# Shaping a minibinder against a DinB family protein

The starting design is a 65-residue minibinder whose three helices lie against a largely helical DinB family protein from Bacillales. All structures and effects on binding described here are computed, and none has been measured.

Target sequence: MSNALLSTAKSVRQMVIQQIQSISEELFDVQPDQFNNTIRWNVGHIAFINEYFLSLALPIEFNLPDNYAQLFNTGTKPSDWNDIPPTKEQLIQNLSSQLASFSDIPSSVFDQQMHPPIELGPLKFETFEEVFNFATVHETMHFATISCLLKVLQYQKV

Starting design: MSRKELIEEMLKEFFEKYKDQLPYIEEEDVGEGLYIAISILFAQYDAGNITEEEAKEIFKIAMNF

Predicted starting complex, target first:
Amino acid sequence: MSNALLSTAKSVRQMVIQQIQSISEELFDVQPDQFNNTIRWNVGHIAFINEYFLSLALPIEFNLPDNYAQLFNTGTKPSDWNDIPPTKEQLIQNLSSQLASFSDIPSSVFDQQMHPPIELGPLKFETFEEVFNFATVHETMHFATISCLLKVLQYQKV
Amino acid sequence: MSRKELIEEMLKEFFEKYKDQLPYIEEEDVGEGLYIAISILFAQYDAGNITEEEAKEIFKIAMNF
């Protein structure tokens, strides 16, 4: 069960990295009408939220730059940015380093209790497994959002 | 509600966020991410770890988080 969650998370992250590598950096900051964010924001948001949840559950240092919270946390958006965001290459390095770290998560950790439990609206995550599963589902949603952005940007290049 | 109907409801909720961009965005454009999310949730539901309501709530919160 924990092996399946970990294998799925690795596969999702590999797909995300592959997609991002194929997107030219000039598209990363183009914000189509009716979107509240950009490809750069979604990629940074994936990296930040994953690191945040893992840092709550594991005795790891938060290894992302100090400004990622104000750039990429839930509720932020590119139009409010007052700092220089990371490059495409830096974001790929962040995602790749996180992917490598997934192999270092002991299988015994997945049953560990969160202290305190993580509450997101009506949801309450009491174990690391529940938090990790949410982080993977969350990443897939932003992977889908990046695909939406890319599709709209391709149509708007006319 | 059948599994097919649940999947359709989840897809409709995702596409409601992007309704102003339709038809530019089609199911095949987002299928990898969206169907993986749904597959993860149904694996947890089938194992008895979450209810149908919890699966829908996780999907909604993850989509907006």

The binder's first helix sets Phe14 against target Ala144 and Cys148, while its Tyr18 hydrogen-bonds to target Thr145. From the second helix, Ile36, Ile40 and Leu41 cover a patch formed by target Thr8, Met15, Val137 and Thr140. The third helix meets target Pro122, Leu123, Phe134 and Met141, and the binder ends with Phe65 tucked beside target Ile49, Phe53 and His138.

Each trial makes substitutions in the running best, initially the starting design, and is compared with it.

## Trial 1: L34D+I40L

With L34D+I40L, computed binding goes down sharply, and the starting design is kept. Binder Leu34 originally grazes target Met141 and Ala144, while Ile40 rests on target Thr8 and Val137. The variant has no reliable modelled placement. Putting charged aspartate beside a nonpolar surface is a plausible cost, although the altered branching at position 40 may also matter.

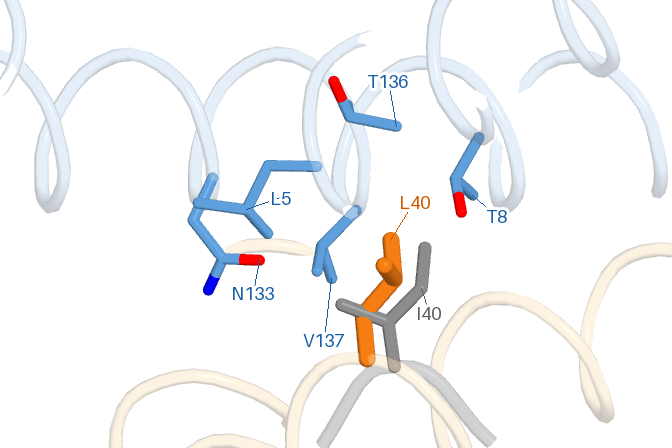
I40L beside target Thr8 and Val137, with the old side chain gray, the new one orange and target residues blue. Throughout, dashed lines are the polar contacts of just the one model drawn; the text goes by what most predictions agree on, which may be fewer bonds.

## Trial 2: F14I+Y18V

F14I+Y18V is computed to be strongly unfavorable and is dropped. Binder Phe14 covers target Ala144 and Cys148, and Tyr18 lies against target Phe35 and Cys148 while hydrogen-bonding to Thr145. Neither replacement keeps a consistent contact. These shorter, branched side chains apparently cannot span the distance from the first helix to the target.

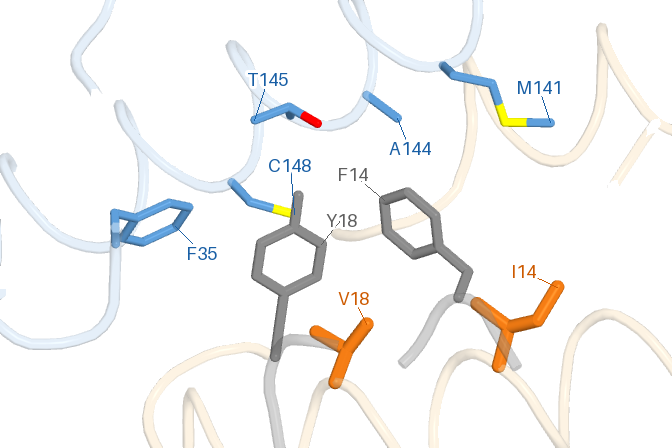
F14I and Y18V near target Phe35, Ala144, Thr145 and Cys148.

## Trial 3: Q44R+I61V

Predicted affinity is higher with Q44R+I61V, which becomes the running best. Binder Gln44 only brushes target Asn133, whereas arginine lies against it and extends to form a salt bridge with target Glu129. At binder position 61, valine gives up target Leu120 but keeps Pro122, Leu123 and Phe134. The new charge pair is the likelier source of the gain, though the substitutions are not tested separately.

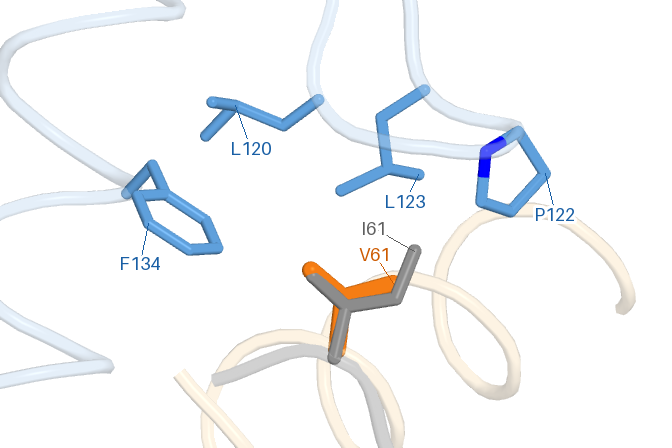
I61V among target Leu120, Pro122, Leu123 and Phe134.

## Trial 4: L22Q+A62L

L22Q+A62L gives much lower predicted affinity and is set aside. In the running best, binder Leu22 touches target Phe35, Cys148 and Val152; glutamine retains only a glancing contact with Val152. Binder Leu62 keeps alanine's neighbors, target Phe134, Val137 and His138, and adds Met141. That added contact need not help, since leucine may crowd a space suited to alanine. The lost nonpolar packing at position 22 could equally be responsible.

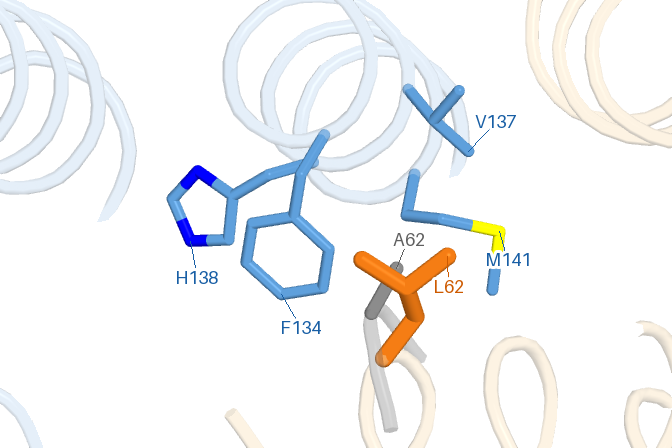
A62L beside target Phe134, Val137, His138 and Met141.

## Trial 5: I36V+F59D

Computed binding falls steeply with I36V+F59D, so the running best stands. Binder Ile36 normally meets target Met15 and Thr140, and Phe59 leans on target Met141. The variant cannot be placed with confidence. Valine shortens the reach at position 36, but exchanging an aromatic ring for a carboxylate next to methionine seems the more disruptive step.

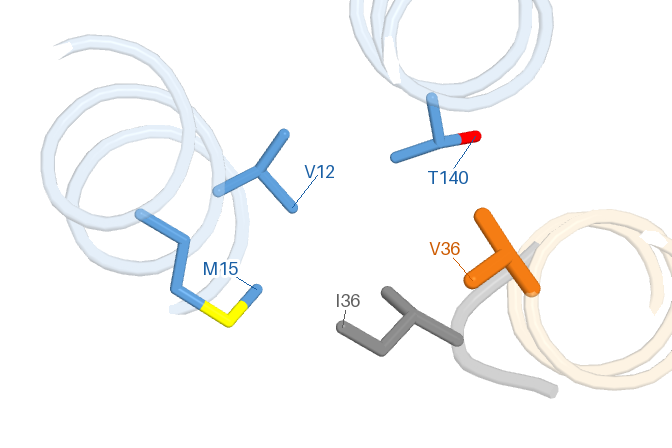
I36V near target Val12, Met15 and Thr140.

## Trial 6: F14H+R44L

F14H+R44L is computed to be highly unfavorable and is not retained. No dependable complex emerges, so only the earlier contacts offer clues. Histidine is smaller and more polar than binder Phe14, which covers target Ala144 and Cys148, and leucine cannot reproduce the salt bridge from binder Arg44 to target Glu129.

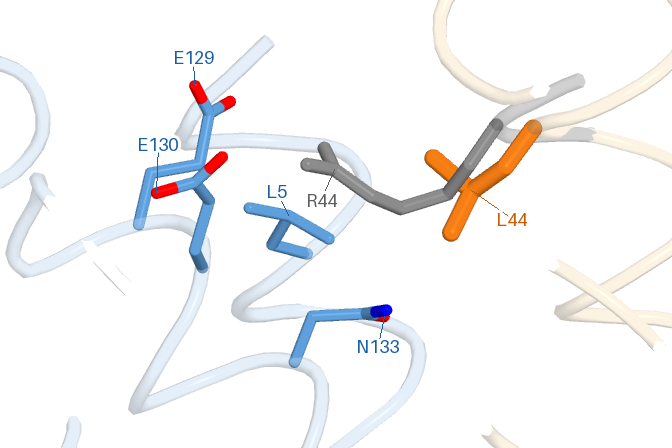
R44L near target Leu5, Glu129, Glu130 and Asn133.

## Trial 7: I25M+G33H

Predicted affinity is lower for I25M+G33H, and the pair is discarded. Binder Met25 keeps isoleucine's contacts with target Cys148 and Lys151. Where binder Gly33 merely skims the surface, histidine presses against target Phe143 and Ala144 and hydrogen-bonds to Ser147. Meanwhile, binder Leu22 loses target Phe35 and Val152. Fitting a ring where there was no side chain may shift the binder enough to outweigh the new bond.

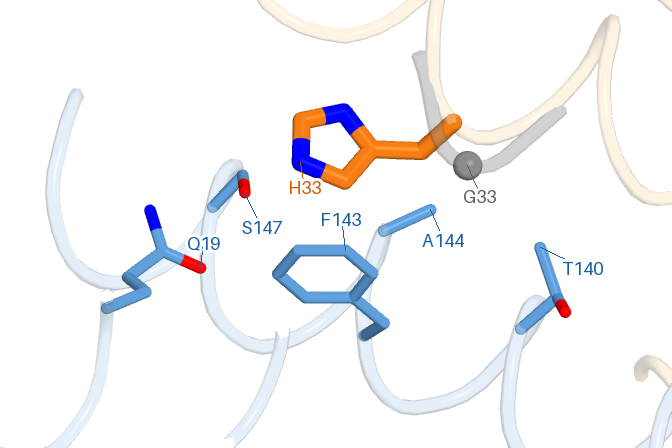
G33H beside target Thr140, Phe143, Ala144 and Ser147.

## Trial 8: F14R+Y24T

With F14R+Y24T, computed binding goes down, leaving the running best unchanged. Binder Arg14 hydrogen-bonds to target Thr145 but abandons phenylalanine's packing on Ala144 and Cys148. Binder Thr24 touches target Tyr155, whereas the tyrosine it replaces only grazes Lys151. The result suggests that a polar bond is a poor exchange for nonpolar cover at position 14.

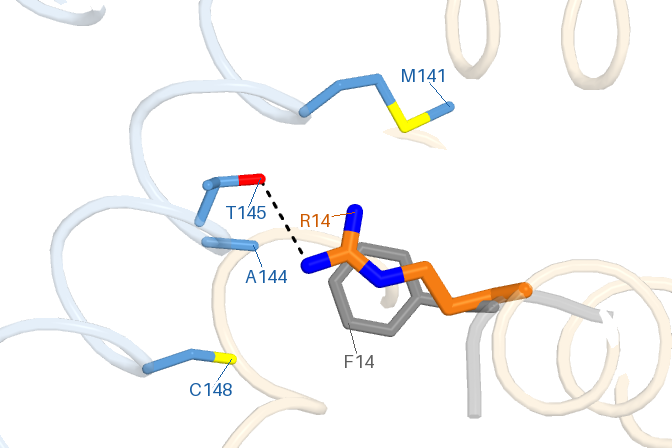
F14R near target Met141, Ala144, Thr145 and Cys148.

## Trial 9: L41V+R44Q

L41V+R44Q lowers predicted affinity greatly and is not carried forward. Binder Val41 still touches target Val137, as leucine does. Restoring glutamine at binder position 44 removes the salt bridge with target Glu129, leaving faint contacts with Leu5 and Asn133. This supports a role for arginine, although the shorter valine may contribute, and binder Phe65 also loses target Phe134.

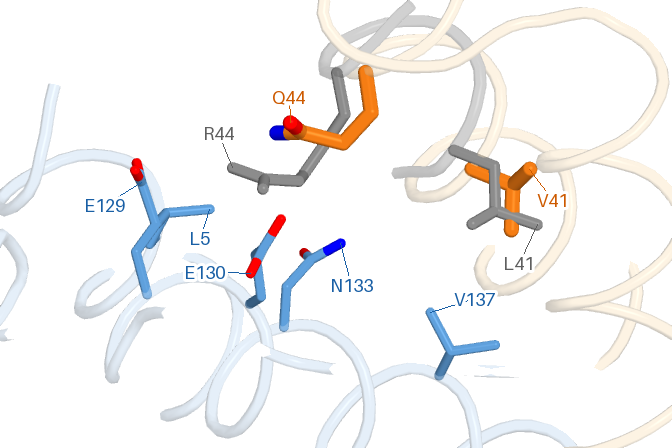
L41V and R44Q near target Glu129, Asn133 and Val137.

## Trial 10: F14V+R44F

For F14V+R44F, predicted affinity is far lower, and the running best is kept. The variant's position on the target is uncertain. Valine probably falls short of target Ala144 and Cys148, which binder Phe14 reaches. At binder position 44, phenylalanine supplies bulk but has no positive charge to pair with target Glu129.

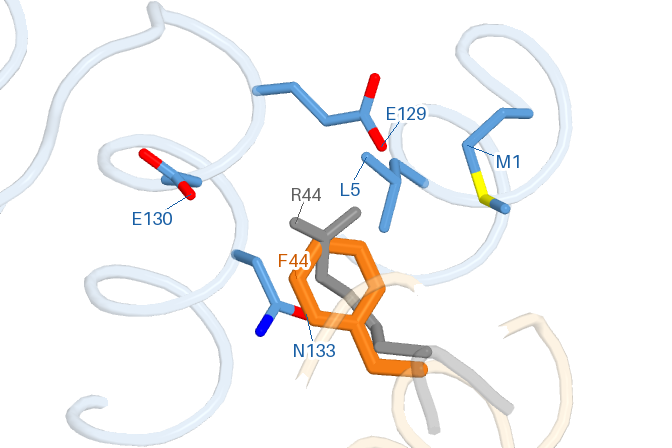
R44F near target Leu5, Glu129, Glu130 and Asn133.

## Trial 11: V30E+L41A

Computed binding drops substantially with V30E+L41A, and neither substitution is adopted. Binder Val30 sits on target Cys148, but glutamate contacts Lys151 instead, without a salt bridge. Binder Ala41 no longer reaches target Val137. The losses extend further, with binder Phe14 leaving target Cys148 and the Arg44 salt bridge disappearing. Removing both nonpolar supports may unsettle the seating of the second helix.

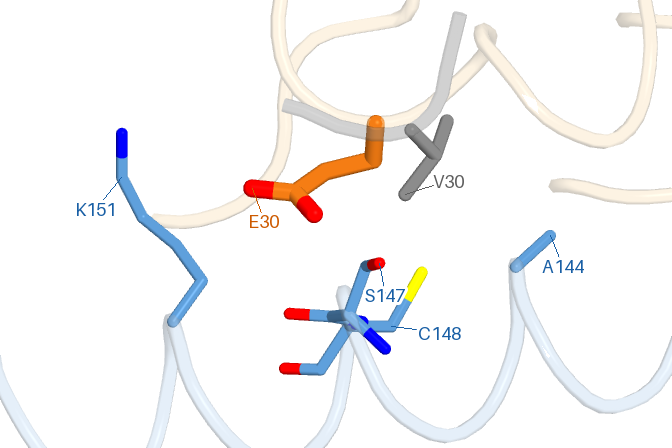
V30E near target Ala144, Ser147, Cys148 and Lys151.

## Trial 12: F14M+F59L

F14M+F59L is computed to be markedly unfavorable and is dropped. Binder Met14 contacts target Met141 in place of Ala144 and Cys148. Binder Leu59 only brushes target Val137 and Met141, where phenylalanine rests against Met141. Both replacements are hydrophobic, so the shape and breadth of one or both rings appear to matter as well.

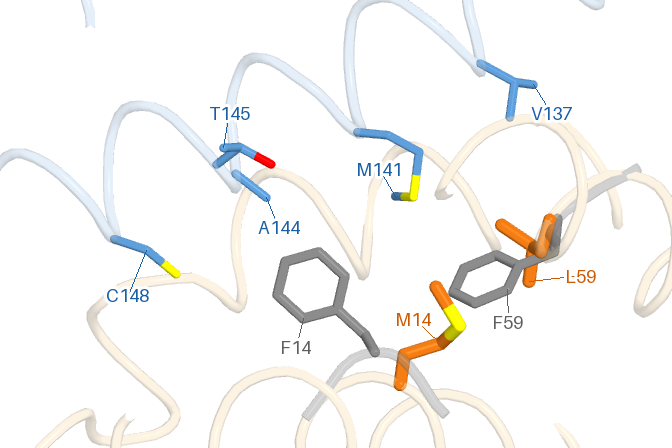
F14M and F59L near target Val137, Met141, Ala144 and Cys148.

## Trial 13: L41N+A62K

Predicted affinity is much lower with L41N+A62K, so the running best remains. No trustworthy arrangement of the complex is found. Binder Leu41 and Ala62 both normally touch target Val137, with Ala62 also meeting Phe134 and His138. An amide and a long, charged side chain would probably struggle to replace their bonds to water in this largely nonpolar region.

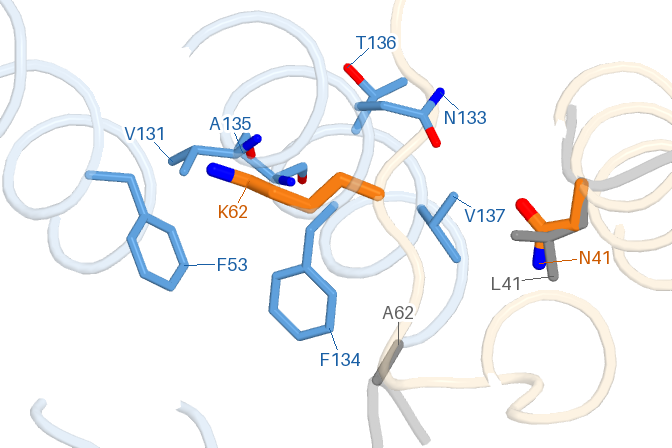
L41N and A62K, superimposed on the earlier design, near target Asn133, Phe134 and Val137.

## Trial 14: Q21H+A62E

Q21H+A62E brings a large fall in computed binding and is set aside. Binder Gln21 lies against target Gln34, and Ala62 against target Phe134, Val137 and His138, but the variant's contacts cannot be assigned reliably. Leucine, lysine and glutamate at position 62 have now each accompanied a large loss. Limited space is a reasonable common explanation, though each has a partner substitution.

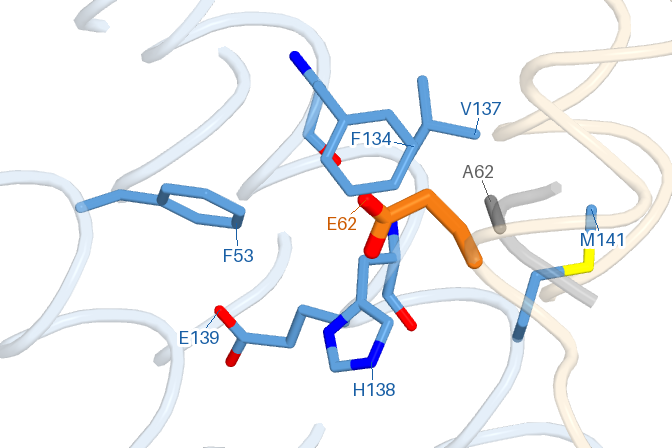
A62E, superimposed on the earlier design, near target Phe134, Val137 and His138.

## Trial 15: Y18H+M63L

With Y18H+M63L, predicted affinity is about the same, and the running best is not replaced. Binder His18 lacks tyrosine's contact with target Phe35 and its hydrogen bond to Thr145, but its ring lies against Thr145 and Cys148. Binder Leu63 settles on target Met141, which methionine hardly touches. Either the hydrogen bond is dispensable or the new packing offsets its loss.

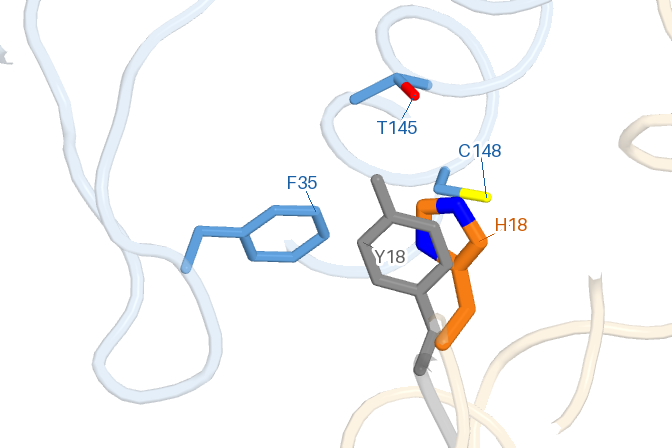
Y18H beside target Phe35, Thr145 and Cys148.

## Trial 16: D20Q+I40S

D20Q+I40S is computed to be unfavorable and is discarded. Neither aspartate nor glutamine at binder position 20 holds a steady contact in this comparison. Binder Ser40 trades isoleucine's packing on target Thr8 and Val137 for a hydrogen bond to Asn133, and the nearby salt bridge from binder Arg44 to target Glu129 is lost. The small hydroxyl side chain probably leaves this patch underfilled.

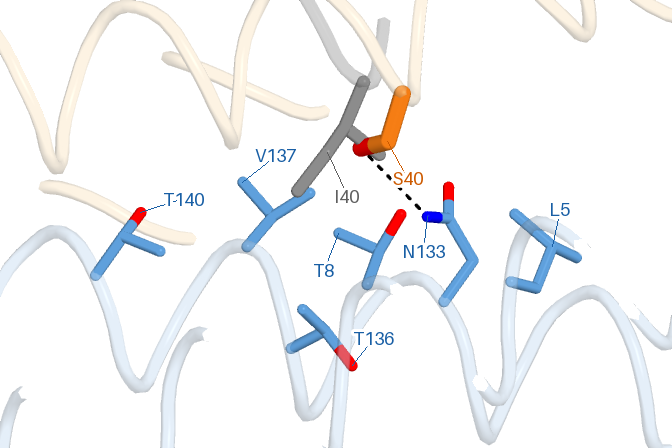
I40S near target Thr8, Asn133 and Val137.

## Trial 17: I36L+F65V

Computed binding is essentially unchanged by I36L+F65V, and the running best stays. Binder Leu36 keeps target Met15 and Thr140 and adds Phe143. Binder Val65 gives up the ring's contacts with target Ile49, Phe53 and Phe134, yet retains Leu120, His138 and the backbone hydrogen bonds to His45 and Thr74. Those bonds may matter more than the ring, unless gains around position 36 mask a cost.

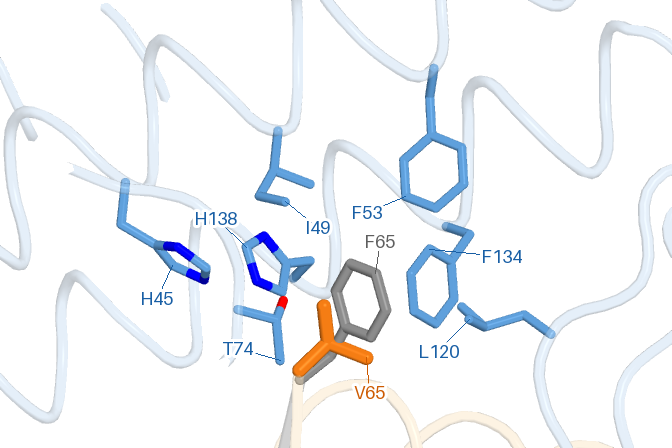
F65V among target His45, Ile49, Phe53, Thr74, Leu120 and His138.

## Trial 18: Q21A+M63L

With Q21A+M63L, computed binding goes up, and this variant becomes the running best. Binder Ala21 keeps glutamine's contact with target Gln34 and adds Phe35, while Leu63 again firms up the contact with target Met141. Binder Tyr24 gains target Val152 as Leu22 loses it. Alanine may let the first helix settle more closely. M63L gives no net gain alongside Y18H, but that pairing does not establish which substitution helps here.

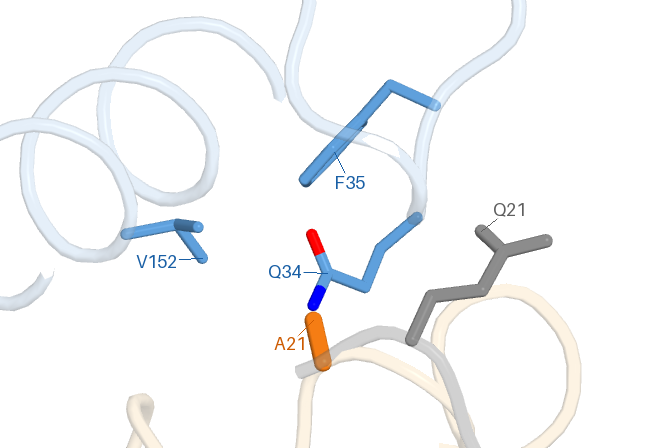
Q21A near target Gln34, Phe35 and Val152.

## Trial 19: F14E+L63T

F14E+L63T leaves predicted affinity far lower and is not kept. Binder Glu14 makes no lasting target contact, giving up phenylalanine's hold on Ala144 and Cys148. Binder Thr63 still touches target Met141, as leucine does. The loss of aromatic packing at position 14 is therefore the more evident explanation, though threonine may add to the cost.

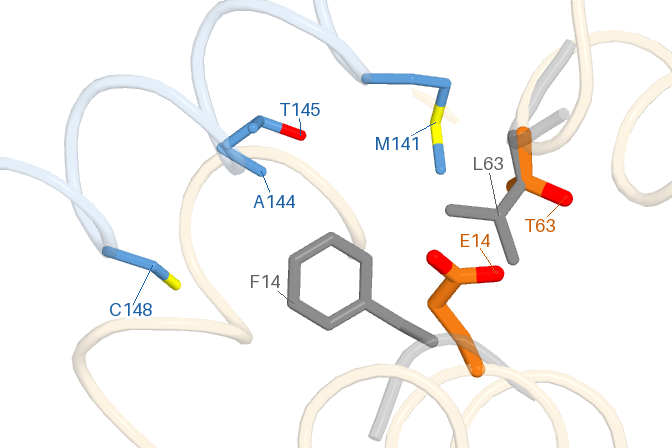
F14E and L63T near target Met141, Ala144, Thr145 and Cys148.

## The final design

The best design overall is that of trial 18, which carries Q21A+Q44R+I61V+M63L. Its predicted affinity is far higher than that of the starting design, and its interface is modelled with confidence.

Final design: MSRKELIEEMLKEFFEKYKDALPYIEEEDVGEGLYIAISILFARYDAGNITEEEAKEIFKVALNF

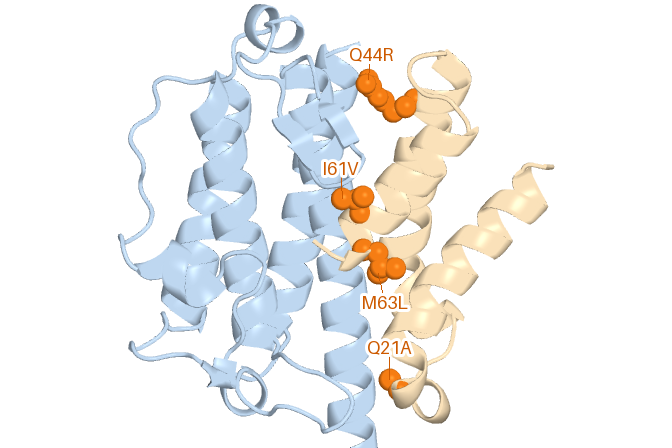
The whole final complex, with the target pale blue, the binder pale orange and side chains that differ from the start as orange spheres.

## What this target wants from a binder

The predictions favor continuous nonpolar cover along the target helix running from Phe134 to Cys148, although paired substitutions make each position's role an inference. Binder position 14 appears to need phenylalanine over target Ala144 and Cys148, since every replacement tried accompanies lower computed binding. The favored designs also keep Val30 on target Cys148, Ile40 and Leu41 on target Val137, and Phe59 and Leu63 on target Met141.

At the edge of this patch, the predictions favor arginine at binder position 44, paired with target Glu129. They favor small side chains elsewhere: alanine at 62, glycine at 33 and, more tentatively, alanine at 21 and valine at 61. There seems to be latitude for tyrosine or histidine at 18, isoleucine or leucine at 36, and phenylalanine or valine at 65, where the backbone bonds to target His45 and Thr74.

The changes to avoid, as modelled, are placing charges against the nonpolar patch, shortening the side chains that cover it, enlarging Ala62 and trading established packing for an isolated hydrogen bond.